Editing a minibinder against Clp protease

A phenylalanine in a loop just beyond a short strand was the landmark of this site on Clp protease, with residues from several parts of the 68-residue starting minibinder gathered around it.

Target sequence: MLHTIHFLCPVNTATVGQLQNHCLTALSQGATELNIHISSQGGETAAGFTAYNFLKSLPVTVRTHNISNVESIANIVFLAGSERFANPLSRFLLHPLLWGFASPAADHARLREYGKCLDNDLDRFVETFNIDIGTHIRWASLIADSTILDANKALEHGIINSIKTARLASNQANWWVV

Starting binder: RLRVIMDGKSMTERQREIYRRLLRIVEDWQRDYGDDSDEMSLYTLRQIVNIIDRNSDDDDFEVYIEYD

The predicted pose of the binder on its target:
């Protein structure tokens, strides 16, 4: 029984919480396969890795499908799919990691900490690509260069298994994260 | 907007030079990325931290970054 979850939103605690709830509700209703249709500009690294690890932990087949744009940390969420697809005109964007500043002011110790955190986040980002795809691409270089990959390049690099137009069945269950 | 703050009573010429360099880096980032953003790239942050680290033996000043 296939359930589809539509993830058209930033990656953060709230949206990942909704994703988790929808996945678990679908499983409680007898889902044996989950499609995650993703279009997202990314967001928070911690939320992205939480979603990745959560999806990997599920006892059912999880497929991820780029519907339009998978950007930044959303690529990590996308990589959780054991099968990965993209619509023909979709894109993947890899760009340098960002740190969001909040109150209070960040002193020298905090600035060094933030640098260390982003360096570690970059290492984890790259290692996820290495583990789930392979080391044949220098992923850190693509990230540093703000690289846009169309569906053909994503296939060539191993980010997706095939290019497919997503299709919805008239009798499938659908869940929305917004 | 991100702001560079240098904590101290009066700045030496060296400290003013460091302050101007940090201001320029943050202002260039904001011009390119967005004045209202609370975000900074890893590479810009490395640049800032490297400047602060190279001058950390100067105990007479501290540097802060804040979003307001």
């Amino acid at each position: 029984m296939l359930h589809t979850i539509h993830f058209l939103c930033p990656v953060n605690t709230a949206t990942v919480g909704q994703l988790q709830n929808h996945c678990l509700t679908a499983l409680s209703q007898g889902a044996t396969e989950l499609n995650i249709h993703i279009s997202s500009q990314g967001g928070e690294t911690a939320a992205g890795f939480t979603a990745y690890n959560f999806l990997k932990s599920l006892p059912v087949t999880v497929r991820t499908h780029n519907i339009s744009n998978v950007e930044s940390i959303a690529n990590i969420v996308f990589l959780a799919g054991s099968e990965r697809f993209a619509n023909p005109l979709s894109r993947f964007l890899l760009h340098p990691l960002l740190w969001g500043f909040a109150s209070p002011a960040a002193d020298h110790a905090r600035l060094r900490e933030y640098g260390k955190c982003l360096d570690n986040d970059l290492d984890r980002f790259v290692e996820t690509f290495n583990i789930d795809i392979g080391t044949h691409i220098r992923w850190a270089s693509l990230i540093a260069d703000s690289t846009i990959l169309d569906a053909n390049k994503a296939l060539e690099h191993g980010i997706i298994n095939s290019i497919k137009t997503a299709r919805l069945a008239s009798n499938q269950a659908n869940w929305w994260v917004v | 907007r991100l702001r560079v703050i240098m904590d101290g009573k009066s700045m030496t010429e060296r400290q003013r030079e460091i302050y101007r360099r940090l201001l320029r880096i943050v202002e260039d980032w904001q011009r390119d990325y967005g004045d209202d953003s609370d975000e900074m790239s890893l590479y810009t942050l490395r640049q800032i931290v490297n400047i602060i680290d190279r001058n950390s033996d100067d105990d007479d000043f501290e540097v802060y970054i804040e979003y307001d």

That phenylalanine, the target's F101, met binder residues L2, M40, I65 and Y67. The binder's second strand ran along the target strand from L98 to G100, its second helix lay against the target's helical stretch from H108 to L122, and its third strand followed the target loop from A105 to D107.

All structures were computed, and changes in binding were judged by prediction, with nothing measured in the lab. Each candidate carried one edit to the template, meaning the best design up to that point, and was compared with it.

1. S41P, in the binder's second strand, gave a large predicted loss. The serine had only grazed the target's L97, L98 and L118. Proline rested against L98, but elsewhere binder W29 lost touch with target L98, binder E39 with target W99, and binder Y43 with target A144. Proline restricts the backbone and has no amide hydrogen, so it may have distorted the segment that pairs with the target strand.

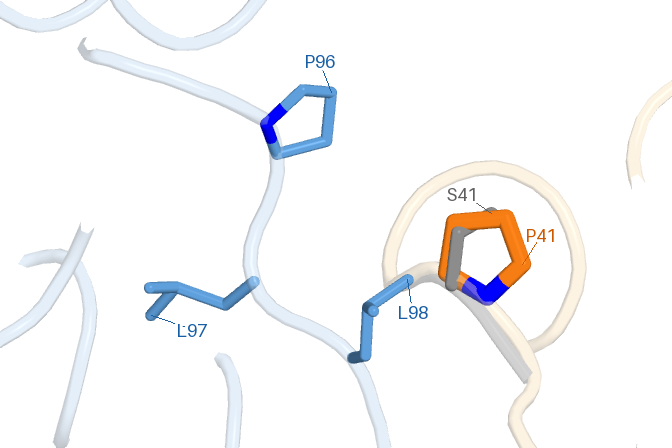
S41P beside target P96, L97 and L98, with the old side chain in gray, the new one in orange and the target's residues in blue. These views use one predicted model apiece and draw its polar contacts as dashes; a bond that most other predictions lack is treated as absent in the text.

2. For Y64F, in the binder's third strand, the predicted effect was neutral. Tyrosine had lain against the target's A105 and D107, and phenylalanine kept these neighbors while also touching A106. The ring appeared able to cover this loop without its hydroxyl group. The template kept Y64.

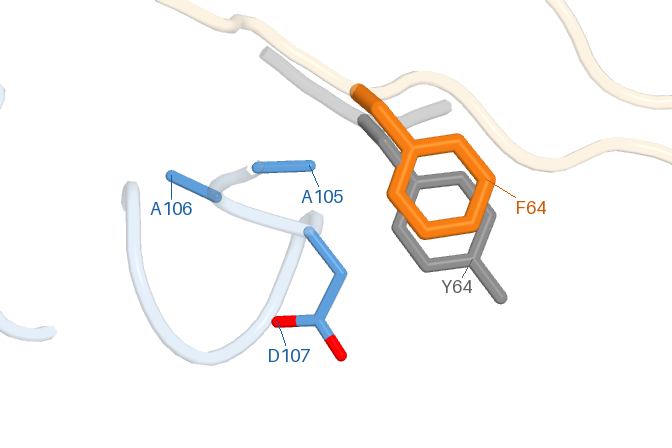
Y64F with target residues A105, A106 and D107.

3. S41R was computed to be strongly unfavorable. Where serine had made light contact with target L97, L98 and L118, the arginine candidate could not be placed reliably on the target, so its contacts were unknown. A long, charged side chain was plausibly a poor fit among these leucines. Together with the proline result, this suggested that the position suited a small residue that left the backbone undisturbed.

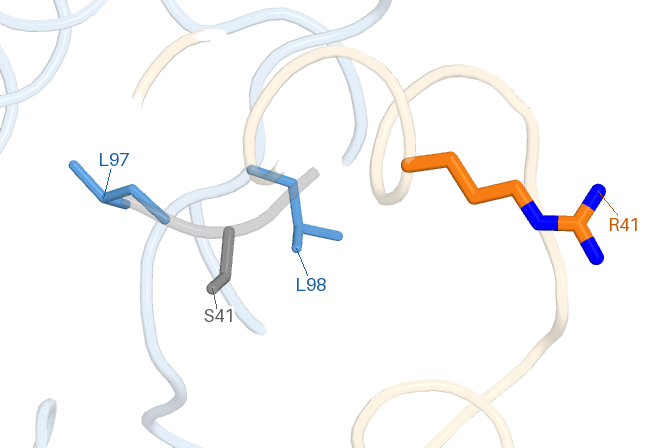
S41R laid onto the template's pose, near target L97 and L98.

4. The predicted effect of M40Q, in the binder's second strand, was strongly negative. Methionine had formed a backbone hydrogen bond with the target's W99 and set its side chain against F101. No dependable complex emerged with glutamine. It could in principle make the same backbone bond, so the likelier cause was the exchange of a hydrophobic side chain for a polar amide beside the aromatic ring.

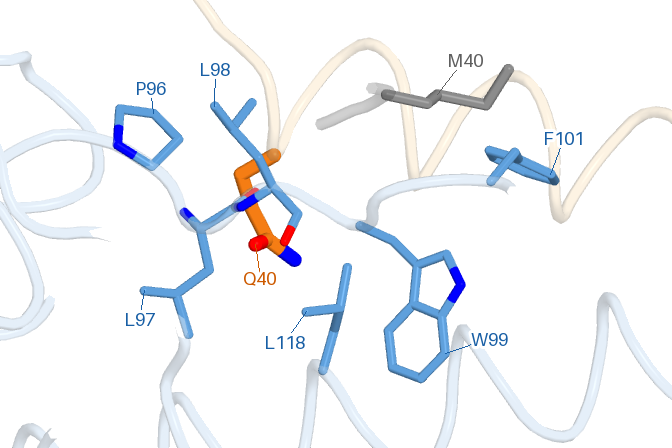
M40Q laid onto the template's pose, with target residues including L97, W99, F101 and L118.

5. I65W, in the binder's third strand, was predicted to diminish binding sharply. Isoleucine had nestled against the target's F101 and L111 while its backbone hydrogen-bonded to A106. The tryptophan candidate's position on the target was uncertain. Since tryptophan is also hydrophobic, its bulk and flat shape were the probable obstacles.

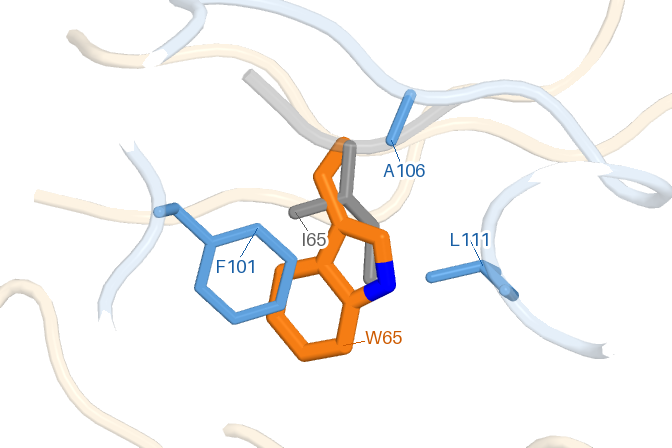
I65W among target F101, A106 and L111.

6. A large predicted loss followed I65T at the same position. This candidate also lacked a trustworthy binding pose. Threonine shares isoleucine's branched shape and suits strands, but it is shorter and would bring a hydroxyl group toward the target's F101 and L111. The two edits at this position implied a need for a nonpolar side chain of about isoleucine's size.

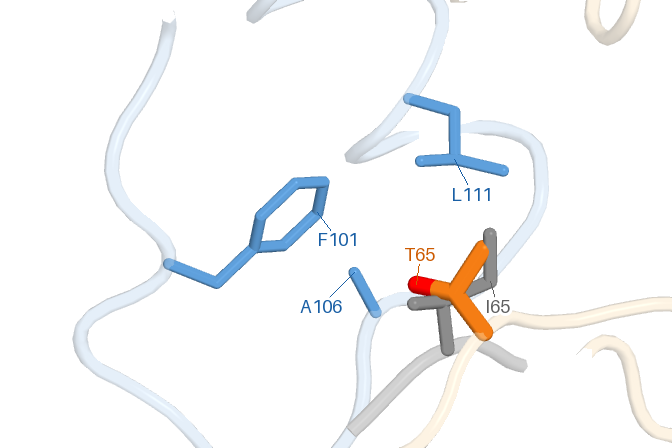
I65T with the target's F101, A106 and L111.

7. D53E, in the binder's second helix, left predicted binding about the same. Aspartate had made a hydrogen bond to the target's H108 and a salt bridge with R112. The longer glutamate kept the salt bridge and gave up the hydrogen bond, which suggested that the bond was dispensable while the charges stayed paired. D53 remained in the template.

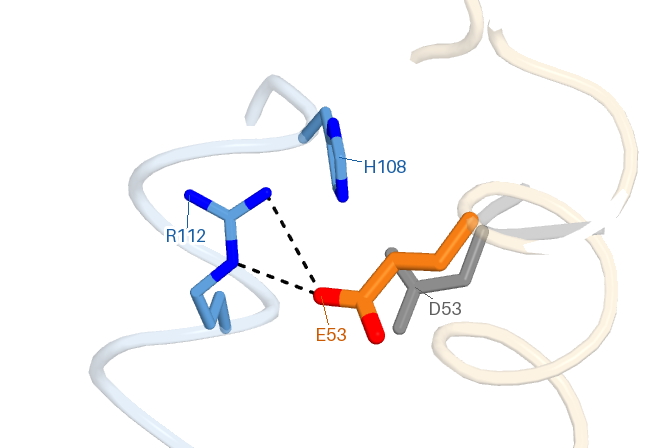
D53E next to target H108 and R112.

8. L42E, at the start of the binder's second helix, was computed to be highly unfavorable. Leucine had leaned on the target's L118 and L122, with a backbone hydrogen bond to L97. The glutamate candidate yielded no reliable arrangement of the two chains. A negative charge would probably be costly to bury among leucines, especially with the target's acidic D119 nearby.

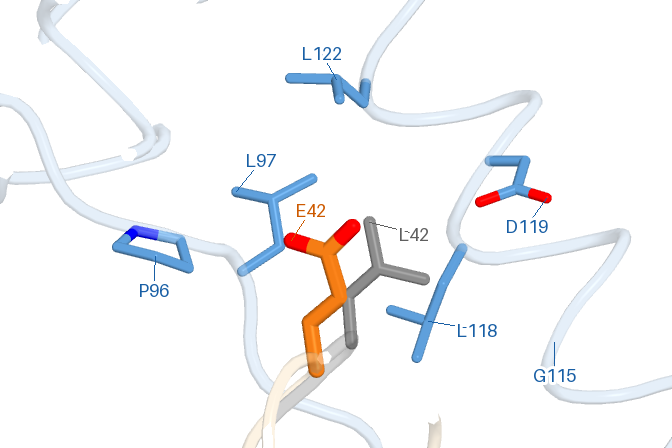
L42E with target residues including L97, L118, D119 and L122.

9. With L45F, also in the binder's second helix, the predicted effect was strongly negative. Leucine had fitted against L111, Y114 and G115 of the target, where glycine's lack of a side chain lets a neighboring helix come close. The prediction did not settle on a convincing complex with phenylalanine. Its larger, rigid ring may have held the helices apart.

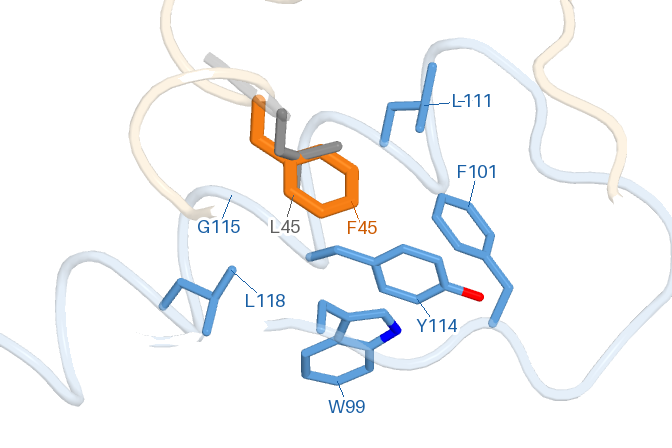
L45F amid target W99, F101, L111, Y114, G115 and L118.

10. D53Q was predicted to diminish binding. The hydrogen bond to target H108 and the salt bridge with target R112 both disappeared, and glutamine merely brushed R112. Glutamate, nearly the same size, had been tolerated here even without the hydrogen bond. The comparison pointed to negative charge as the useful property opposite this arginine.

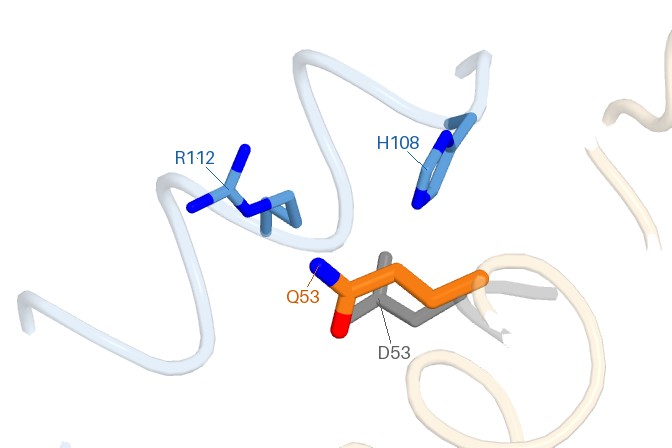
D53Q alongside target H108 and R112.

11. D38N, in the binder loop leading into the second strand, gave a large predicted gain. Aspartate had been linked to the target's F101 by a hydrogen bond between the backbones. Asparagine kept that link, added a side-chain hydrogen bond to the F101 backbone and lay against G100. Its amide can donate a hydrogen bond, which a charged aspartate cannot, and this probably helped fasten the end of the strand pairing. The candidate became the template.

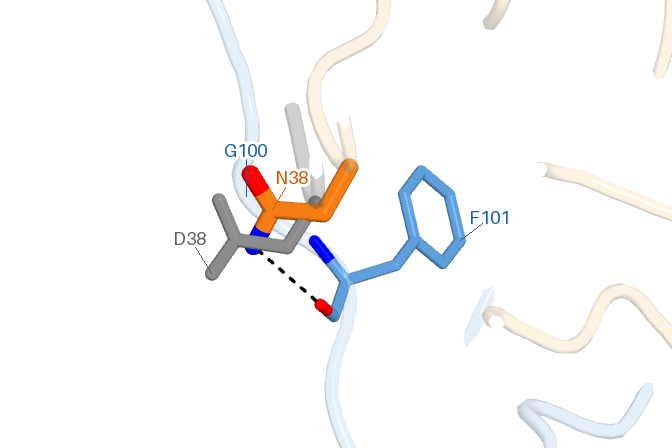
D38N beside the target's G100 and F101.

12. I52L, in the binder's second helix, was predicted to boost binding. Both isoleucine and leucine rested against the target's H108, so the contacts did not explain the difference. Leucine generally suits helices better, and its branching may have matched the histidine ring more closely. The edit was carried forward, giving a template with N38 and L52.

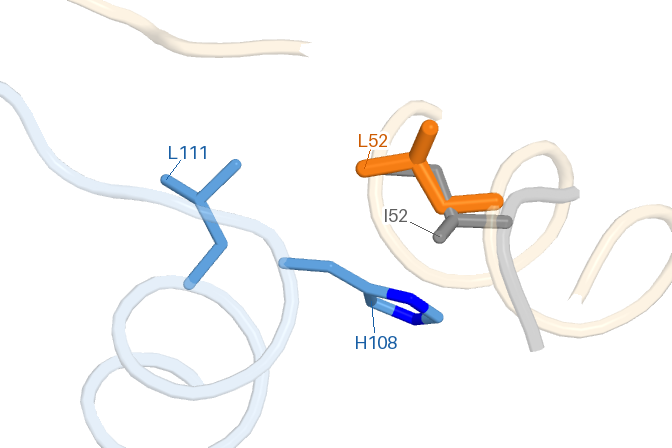
I52L with target H108 and L111.

13. The predicted effect of W29R, in the binder's first helix, was negative. Tryptophan had lain against the target's L98, whereas arginine made no lasting contact with the target. Replacing a broad aromatic surface with a flexible, charged side chain probably left that leucine less well covered. The template retained W29.

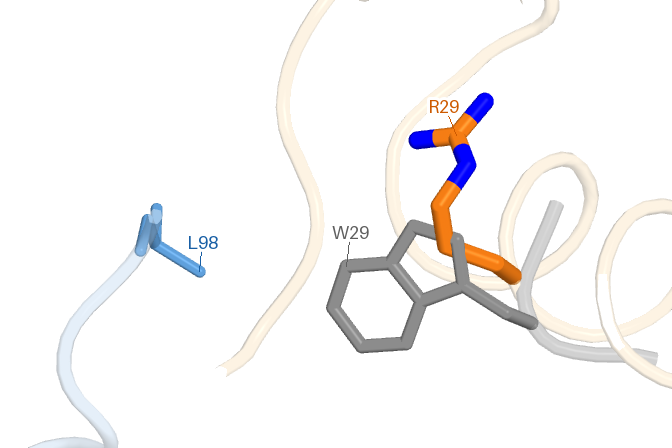
W29R near target L98.

14. L52S produced a large predicted loss. Serine still touched the target's H108, as leucine had. Elsewhere, binder N38 gained contact with target F101, while binder L45 lost contact with target L111. A small polar residue offers less surface to the histidine and less support to a helix, so the binder's second helix may have sat less snugly than with either leucine or isoleucine.

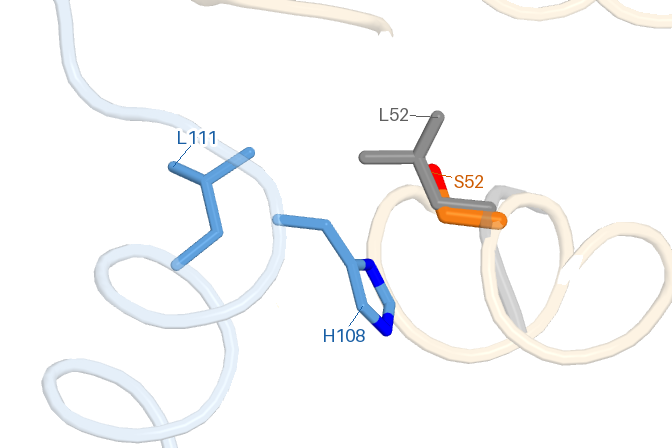
L52S next to target H108 and L111.

15. For L42Q, the computed effect was roughly neutral. Leucine had touched the target's L118, D119 and L122. Glutamine kept the L118 contact and the backbone bond to target L97, and lost D119 and L122. It also lay against L97 and hydrogen-bonded its side chain to that residue's backbone, which may have compensated. This suggested that glutamate's earlier loss came from charge more than polarity, although that edit was made on an earlier template. L42 was kept.

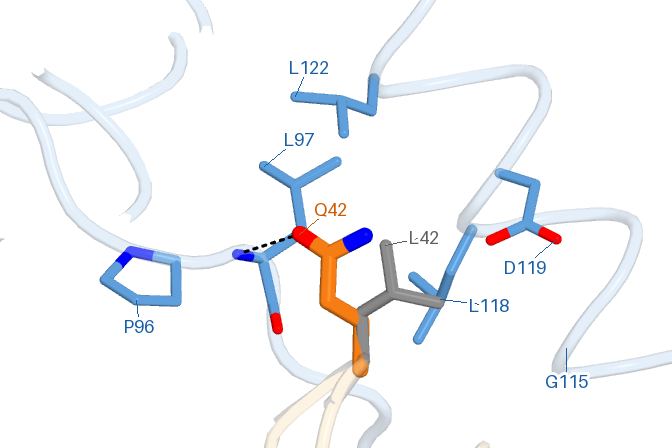
L42Q with target residues including L97, L118, D119 and L122.

16. I48Q, in the binder's second helix, was predicted to diminish binding greatly. Isoleucine had made only marginal contact with the target's L111, and the glutamine candidate had no credible placement on the target. So light a contact did not account for the size of the effect. The isoleucine may have supported the binder's own hydrophobic core, holding the helix in position.

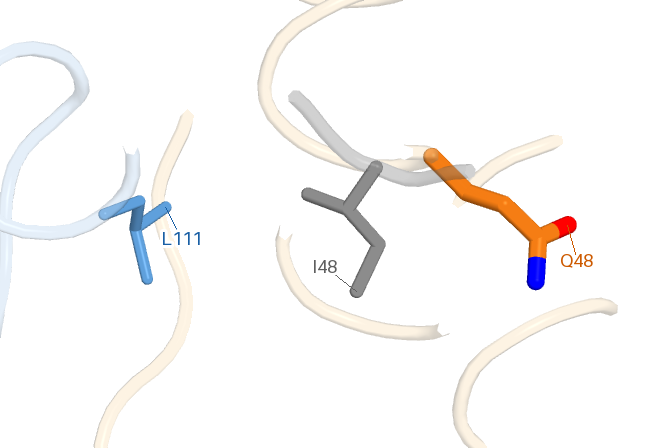
I48Q laid onto the template's pose, near target L111.

17. R54A, in the binder's second helix, brought no appreciable predicted change. Neither arginine nor alanine made a persistent contact with the target. The position apparently lay outside the interface, and alanine is readily accommodated in helices. The template kept R54.

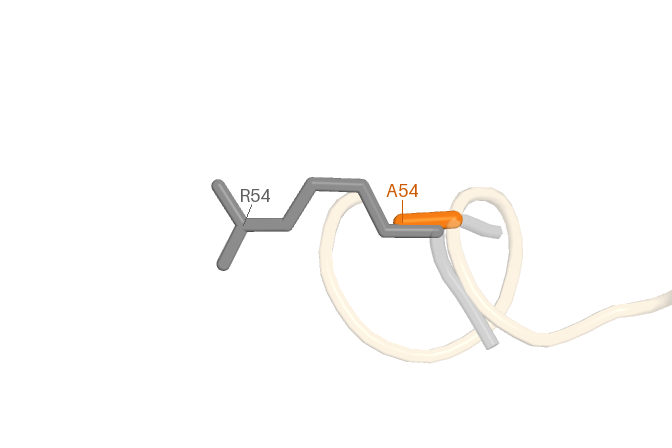
R54A, with no target residue close enough to be drawn.

The best design overall was candidate 12, which combined D38N and I52L. It showed a large predicted gain over the starting binder, and its interface was modelled with confidence.

Final binder: RLRVIMDGKSMTERQREIYRRLLRIVEDWQRDYGDDSNEMSLYTLRQIVNILDRNSDDDDFEVYIEYD

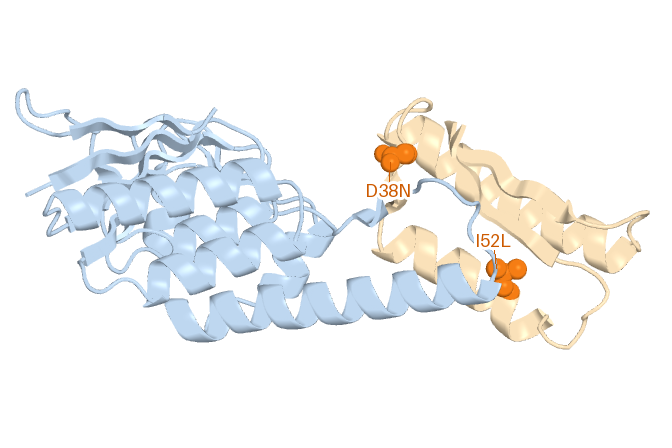
The whole final complex, with the target in pale blue, the binder in pale orange and the side chains that differ from the start as orange spheres.

For this target, the predictions favored closely fitted hydrophobic side chains alongside backbone hydrogen bonds. Binder M40 and I65 met target F101, binder I65 and L45 met target L111, and binder W29 covered target L98. Leucine at binder position 52 was preferred against target H108, and isoleucine at 48 was worth keeping despite its slight contact. Among polar residues, the predictions favored asparagine at binder position 38, reaching the target's F101 backbone, and an acid at 53, facing target R112. Binder position 42 accepted leucine or neutral glutamine, 64 accepted tyrosine or phenylalanine, and 54 accepted arginine or alanine.

The edits to avoid, by prediction, were large aromatic rings at binder positions 45 and 65, polar replacements at 40, 48, 52 and 65, arginine at 29, negative charge at 42, loss of charge at 53, and proline or arginine in place of the small serine at 41.